# Reading a nanobody interface, substitution by substitution

The target was a bacterial 4-carboxymuconolactone decarboxylase, or possibly one domain of it.

Target sequence: MPIEGFEAGLKVRREVLGDEYVDRAFEGVTDFDREFQEFVTATAWGQVWTRDGLSRRDRSLLNLGMLAALGKSTELATHIRAGLGNGVTPDEISEVFRQVFIYCGAPAARAARRIAKQVLRDQGVDA

The starting design was a nanobody of 113 residues that could not be placed reliably on the target, so it had no contacts to describe.

Starting sequence: DVQLVESGGGLVQPGGSLRLSCAASESISSINALAWYRQGPGEQRELVAVILDDGRTWYADSVKGRFTISRDNAKNMVYLLMSNLRPEDTAVYYCNRYAFEPWGQGTQVTVSS

In silico complex, binder last:
């Protein structure tokens, strides 16, 4: 039996990140990380992303700021793409990185903008 | 898992108009961002237009003023009204959730004299 929140978490994870992304994430699972992946799905997605206190769009904006400030390039790219699909606009992404510049410094904001430009180009946006 | 099926393509002369349709297998009222893309012969896929659930739209510069994206949540439909068509608009057109895969079969639009 999956741990509590796994099924709800999987549903939300697919809605936020997309079916193909989630399929690939679980295709790569081995005994080394199966329990971790199930736990993340049940907790992050099943117990936080399911909550009504912030919309999925607002949670995406918050994540972009935190991931940019922490320098998490792979996760930032994923959440920029997912944010676009969940109603975050390129202008709003730029606004997040202006906030990151002011509170977290120019190097973090510059790195985040470089990553966002590539994600936008991958989506066919002339950036 | 929403399936999106494009239709309405065809052969049209320069200056002509077409309306593309995209039928969803499930309700689209919960989908925050829907998009039309296109891919011309030998070209990379490009984003053409986006419509958000609050009605805001975005258009690529190459189509701005000529194309209109709309959505009808009650009918689970997304539309692309294309006017004043040019040969460079020739492409396979795809409808999808913005930035999500997989892609459908698309619908062919050919603009030639």
């Amino acid at each position: 039996m999956p741990i509590e929140g796994f099924e709800a978490g999987l549903k939300v994870r697919r809605e936020v990140l997309g079916d193909e992304y989630v399929d690939r994430a679980f295709e790569g699972v081995t005994d080394f990380d199966r329990e971790f992946q199930e736990f993340v799905t049940a907790t992050a997605w099943g117990q936080v992303w399911t909550r009504d206190g912030l919309s999925r769009r607002d949670r995406s904006l918050l994540n972009l700021g935190m991931l940019a400030a922490l320098g998490k390039s792979t996760e930032l790219a994923t959440h920029i793409r997912a944010g676009l699909g969940n109603g975050v606009t390129p202008d709003e992404i730029s606004e997040v990185f202006r906030q990151v510049f002011i509170y977290c410094g120019a190097p973090a904001a510059r790195a985040a903008r470089r990553i966002a430009k590539q994600v936008l180009r991958d989506q066919g946006v002339d950036a | 898992d929403v399936q999106l099926v494009e239709s309405g393509g065809g052969l049209v002369q320069p200056g002509g108009s077409l309306r593309l349709s995209c039928a969803a297998s499930e309700s689209i009222s919960s989908i925050n961002a829907l998009a039309w893309y296109r891919q011309g012969p030998g070209e990379q896929r490009e984003l053409v237009a986006v419509i958000l659930d609050d009605g805001r739209t975005w258009y690529a510069d190459s189509v701005k003023g000529r194309f209109t994206i709309s959505r009808d949540n009650a009918k689970n439909m997304v539309y692309l009204l294309m006017s004043n068509l040019r040969p460079e608009d020739t492409a396979v057109y795809y409808c999808n959730r913005y930035a999500f895969e997989p892609w459908g079969q698309g619908t062919q639009v050919t603009v030639s004299s």

All structures and outcomes here were computed, and none was confirmed by experiment. Residues are numbered sequentially along each chain, without an antibody numbering scheme. Substitutions always refer to the binder, whose three variable loops are CDR1, CDR2 and CDR3. Each candidate was made from the running best and compared with it.

## Candidate 1

N32F + Y98F + A99G put an aromatic ring in CDR1 and removed a hydroxyl and a methyl group from CDR3. None of the old residues had an established contact.

The candidate ranked worse. Its placement was also uncertain, so no contact could explain the decline.

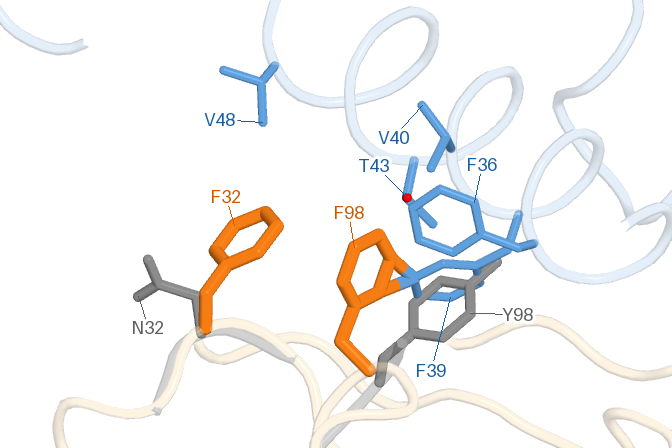
N32F and Y98F near target F36, F39 and V40, with the old binder overlaid on the new pose, old side chains gray, new ones orange and target residues blue. In every panel, a dashed line is a polar contact in that particular model; the discussion ignores those that don't recur across predictions.

## Candidate 2

Y98I + A99G + F100N stripped both aromatic rings from CDR3 and added a flexible glycine between those positions, again with no known contacts at stake.

The predicted effect was negative. The binder still found no dependable position, and the three substitutions could not be judged separately.

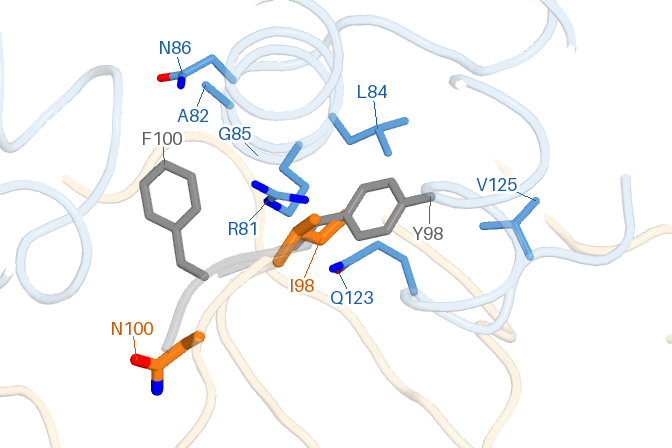
Y98I and F100N with target R81, L84, G85 and N86.

## Candidate 3

A33G removed a single methyl group from CDR1, at a residue with no defined partner.

This ranked worse, and the starting design remained the running best. Glycine may have loosened the loop, but the pose was too uncertain to say.

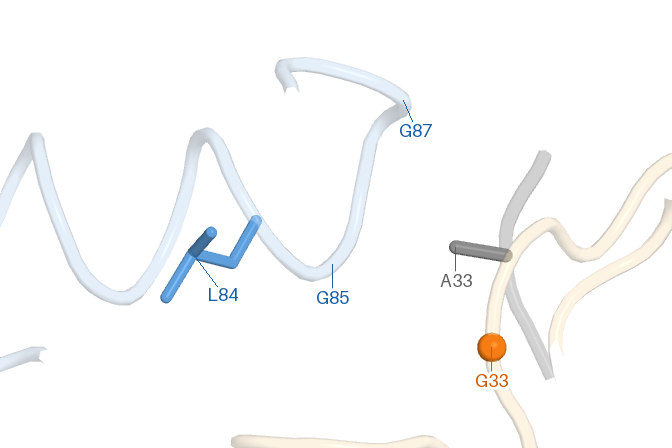
A33G beside target L84, G85 and G87.

## Candidate 4

N32S + Y98A + E101Y shrank one side chain in CDR1 and one in CDR3, and exchanged an acid for an aromatic ring. The old residues had no assignable contacts.

The modelled interaction got stronger, and all three substitutions were carried forward. A pose emerged in which binder S32 rested against target N86, binder A98 grazed target L84 and G85, and binder Y101 brushed target E20. Smaller side chains may have let the loops approach this surface, although no substitution could be credited alone.

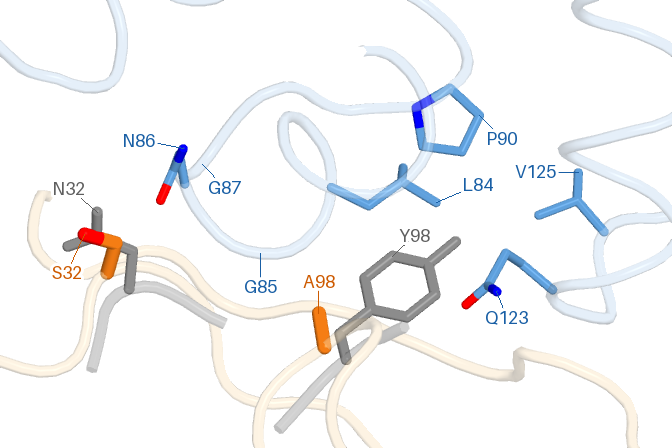
N32S and Y98A with target L84, G85, N86 and G87.

## Candidate 5

A33D + R56F + Y101S altered all three loops. Binder A33 had lightly touched target L84, G85 and G87, and binder Y101 had brushed target E20. Binder R56, in CDR2, had formed a salt bridge with target E92, despite lying near the positively charged target R57.

The combination was predicted to destabilize the complex greatly, and the defined pose disappeared. Plausible causes included losing the salt bridge and placing an acid against a stretch with no positive charge to pair it.

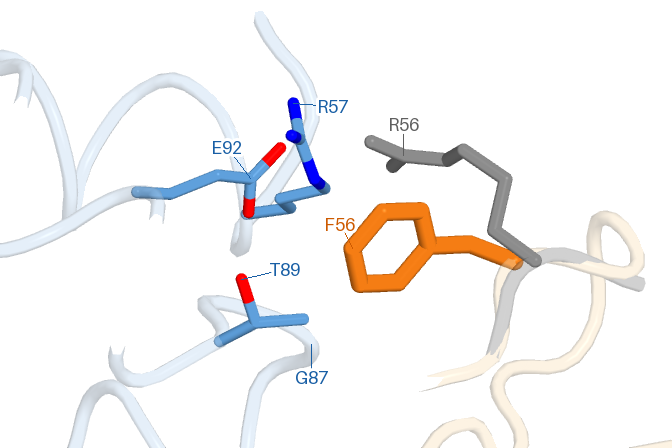
R56F near target R57, T89 and E92, with the variant overlaid on the earlier design's pose.

## Candidate 6

S32L + L52M + F100L changed three contacting residues. Binder S32 had leaned on target N86, binder L52 in CDR2 on target G87, and binder F100 on target L17, G18 and G85.

The candidate ranked far worse and could no longer be placed with confidence. Leucine might have crowded position 32, or matched the target less well than a flat ring at position 100.

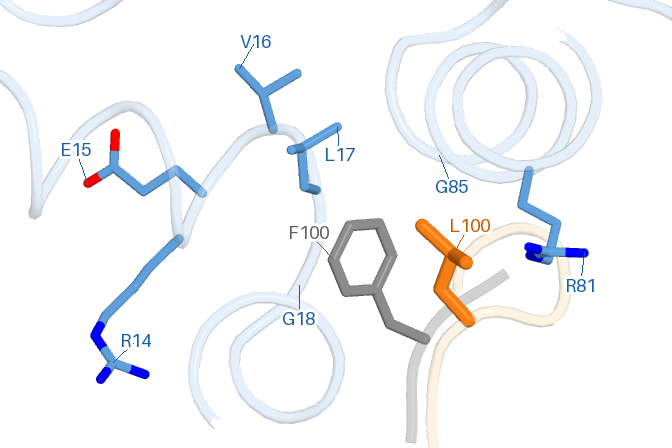
F100L with target L17, G18 and G85.

## Candidate 7

A33S + L52H + A98W surrounded one short stretch of the target. Both binder alanines had grazed target L84 and G85, while binder A33 and L52 had reached target G87.

The modelled interaction got much weaker, and no reliable pose remained. Target glycines leave their backbone exposed to close approach, so a tryptophan or histidine may have held the binder too far away.

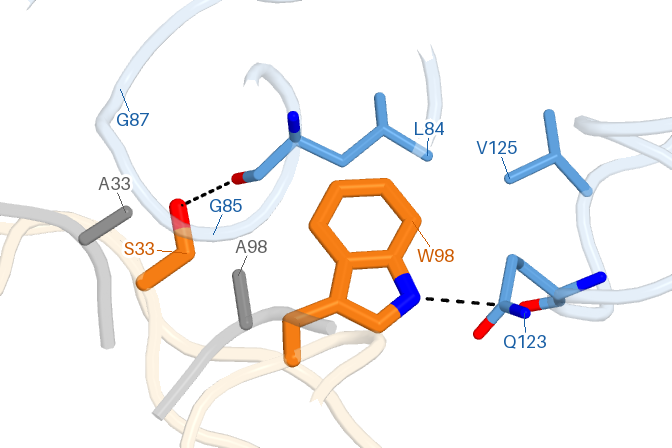
A98W and A33S beside target L84, G85 and G87.

## Candidate 8

L52G removed the CDR2 side chain that had rested on target G87.

The predicted effect was strongly positive, and this became the running best. Binder G52 made no persistent contact, and binder A99 also lost its contact with target L84, so the contacts did not explain the gain. Perhaps leucine had acted as a spacer that kept the surfaces from settling together, or glycine allowed a more suitable loop shape.

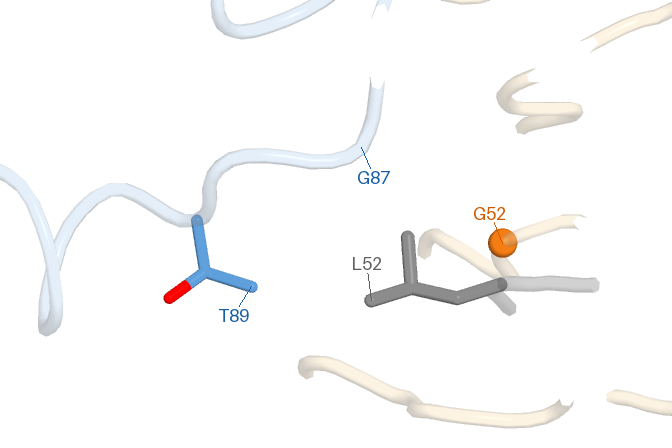
L52G with target G87 and T89.

## Candidate 9

S32R + R56I + Y101H moved a positive charge from CDR2 to CDR1. Binder S32 had contacted target N86, and binder R56 had lain against target R57 while pairing with target E92. Binder Y101 no longer had a regular partner.

These substitutions were expected to reduce affinity sharply. Binder R32 kept the contact with target N86 but pressed against the target's own R56, a like charge. Binder I56 only grazed target R57 and T89, and binder H101 engaged nothing consistently. Binder A99 regained target L84, but added repulsion and the missing salt bridge probably outweighed that.

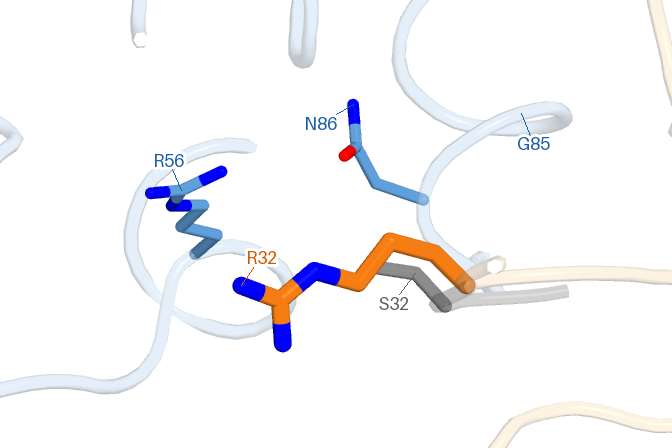
S32R with the target's R56, G85 and N86.

## Candidate 10

S32A + D54G + A98N replaced binder residues that had, respectively, rested on target N86, brushed target R57, and grazed target L84 and G85.

The result ranked far worse. Binder A32 still met target N86, but G54 and N98 had no lasting contacts, and binder A99 came away from target R81. Removing the CDR2 aspartate may have cost an attraction to target R57, and a polar amide may have been a poor neighbor for target L84.

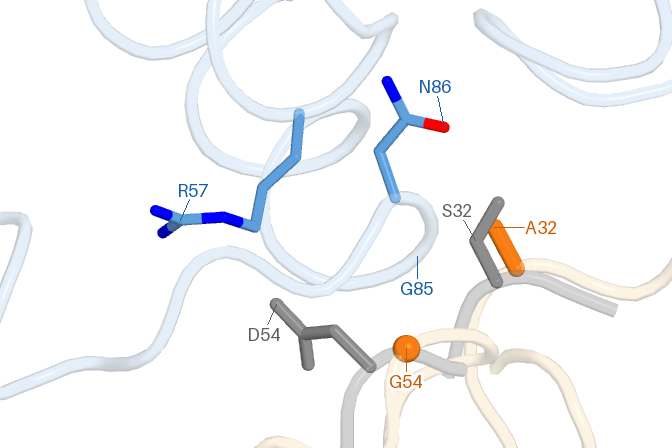
S32A and D54G with target R57, G85 and N86.

## Candidate 11

A98G deleted the CDR3 methyl group that had lightly touched target L84 and G85.

The modelled interaction became far weaker, and the pose lost its definition. So faint a contact hardly accounted for so large an effect. Alanine may also have restrained CDR3, since glycine gives a backbone much more freedom.

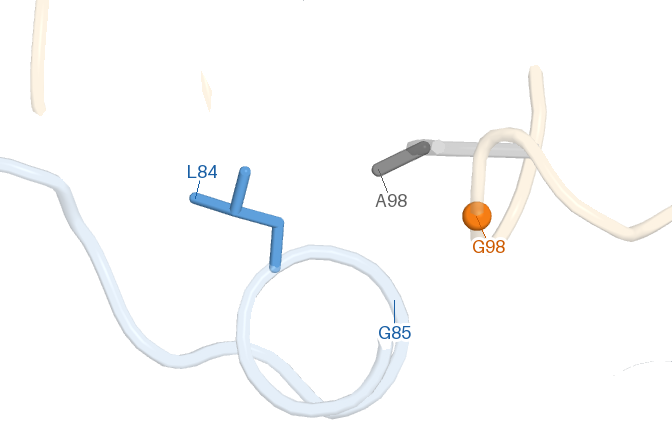
A98G beside target L84 and G85.

## Candidate 12

R56K + A98G + F100H kept a positive charge where binder R56 had met target R57 and E92. It also changed binder A98, next to target L84 and G85, and binder F100, which had lain on target G18.

The predicted effect was strongly negative, with no trustworthy placement. A98G had done as much alone, so this candidate revealed little about lysine or histidine.

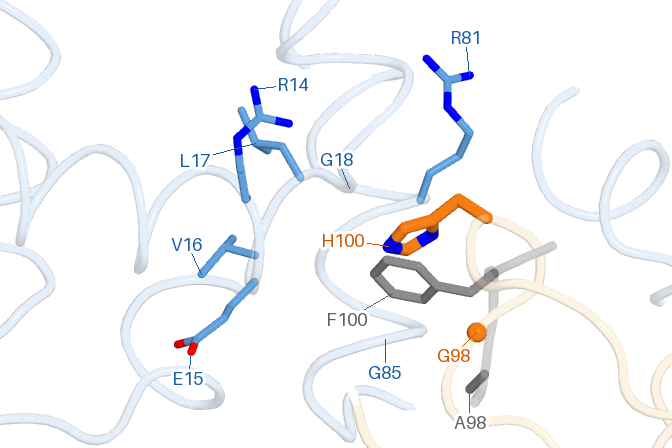
F100H and A98G with target G18, R81 and G85.

## Candidate 13

S30G + S32N + A98F combined two CDR1 substitutions with a larger CDR3 side chain. Binder S30 had no stable partner, S32 had contacted target N86, and A98 had skimmed target L84 and G85.

The candidate ranked worse. Binder G30 stayed free and N32 kept target N86. Binder F98 sat against target L84, G85 and Q123, but binder A99 lost target R81, suggesting that the ring gained its contacts by shifting the loop.

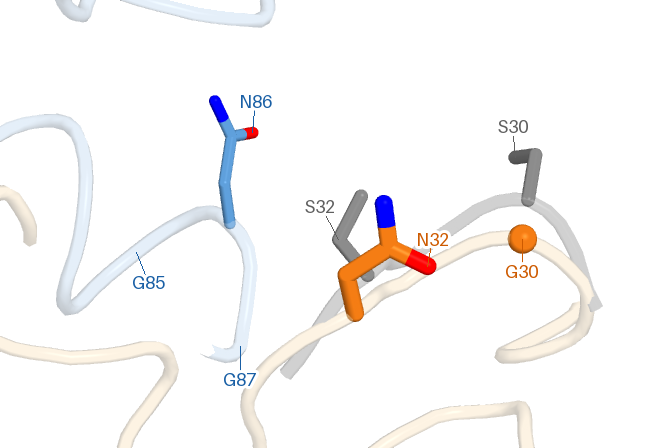
S32N and S30G with target G85, N86 and G87.

## Candidate 14

W58K placed a lysine in CDR2, where tryptophan had spread across target T89, P90, D91 and V125.

This was predicted to destabilize the complex severely, and the binder lost its settled position. Lysine might have paired with target D91, but a narrow, flexible chain apparently could not replace a broad ring lying over proline and valine.

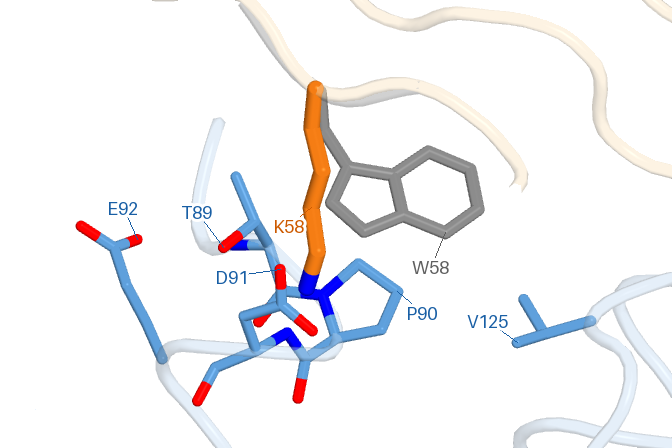
W58K near target T89, P90, D91 and V125, with the variant overlaid on the earlier design's pose.

## Candidate 15

A98F, this time alone, enlarged the binder residue that had grazed target L84 and G85.

It ranked far worse. The ring reached target L84 and Q123 but no longer touched G85, so its bulk probably prevented a close fit. The milder decline in candidate 13 hinted that the CDR1 substitutions there had partly compensated.

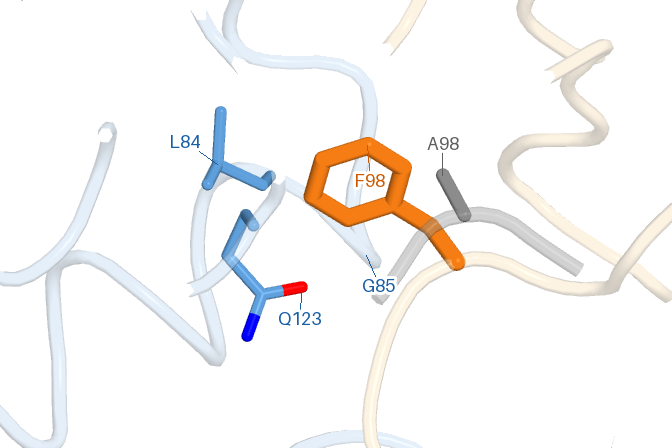
A98F with target L84, G85 and Q123.

## Candidate 16

A98S added just a hydroxyl to the binder methyl group next to target L84 and G85.

The substitution was expected to reduce affinity greatly. Binder S98 brushed only target G85, while binder A33 lost target G85 and binder A99 lost target R81. A polar group beside a leucine may have been enough to disturb the seating of both loops.

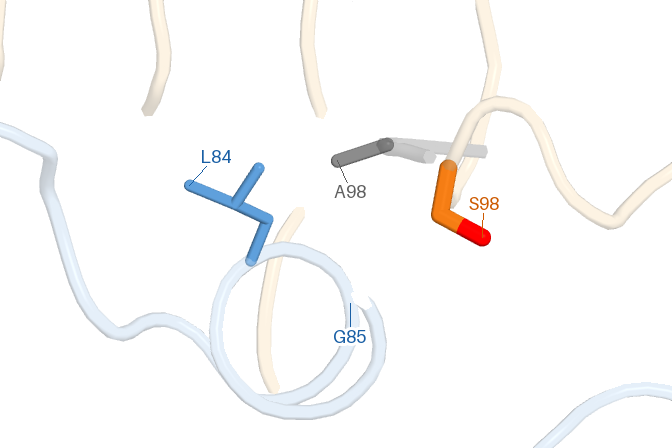
A98S beside target L84 and G85.

## Candidate 17

S32I + W58Y + F100G enlarged the binder residue on target N86, shrank the ring covering target T89, P90, D91 and V125, and removed the ring on target G18.

The modelled interaction got weaker. Binder I32 contacted the target's R56 and N86, but Y58 covered only target T89 and P90, and G100 had no consistent partner. Reduced aromatic coverage was a likely cause, though the substitutions were not separated.

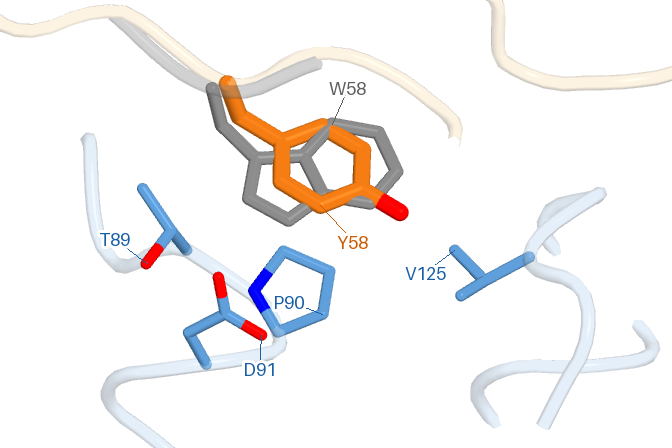
W58Y with target T89, P90, D91 and V125.

## The best design

Candidate 8 was the best overall, carrying N32S + L52G + Y98A + E101Y. It ranked far better than the starting design, although its predicted interface was only moderately confident.

Final sequence: DVQLVESGGGLVQPGGSLRLSCAASESISSISALAWYRQGPGEQRELVAVIGDDGRTWYADSVKGRFTISRDNAKNMVYLLMSNLRPEDTAVYYCNRAAFYPWGQGTQVTVSS

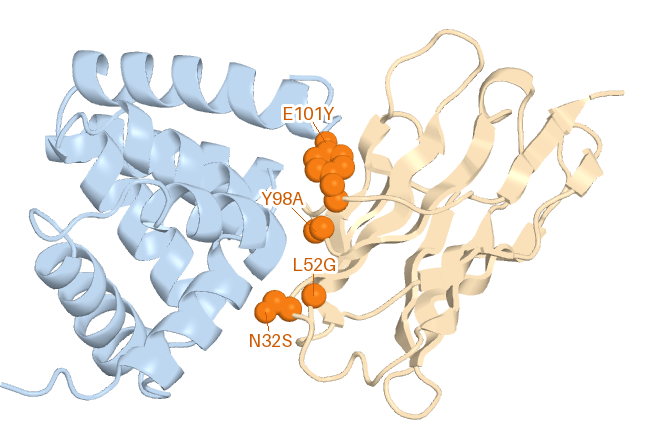
The final complex, with the target pale blue, the binder pale orange and side chains that differ from the start as orange spheres.

## What this target wants from a binder

The predictions favored small side chains facing target L84 to G87. Alanine suited binder position 98, where glycine, serine and phenylalanine each ranked far worse, pointing to a need for something small and nonpolar but less flexible than glycine. Glycine at position 52 was much preferred to leucine. Binder S32 and A33 met target N86 and G85, though their alternatives in this pose were tested only in combinations.

Larger residues carried the surrounding interface. The predictions favored a broad aromatic side chain at binder 58, over target T89, P90, D91 and V125. With less direct evidence, they supported keeping binder R56 paired with target E92, A99 against target R81, and F100 on target G18. The binder framework also contributed: L47 lay against target V125 and formed a backbone hydrogen bond with target G124. Like charges remained close between binder D1 and target D19, and between binder R56 and target R57.

The predictions argued against bulk or polarity at binder 98, lysine at 58 and, more tentatively, positive charge at 32 near the target's R56. Overall, they favored a close fit along the glycine-rich stretch over additional contacts from larger side chains.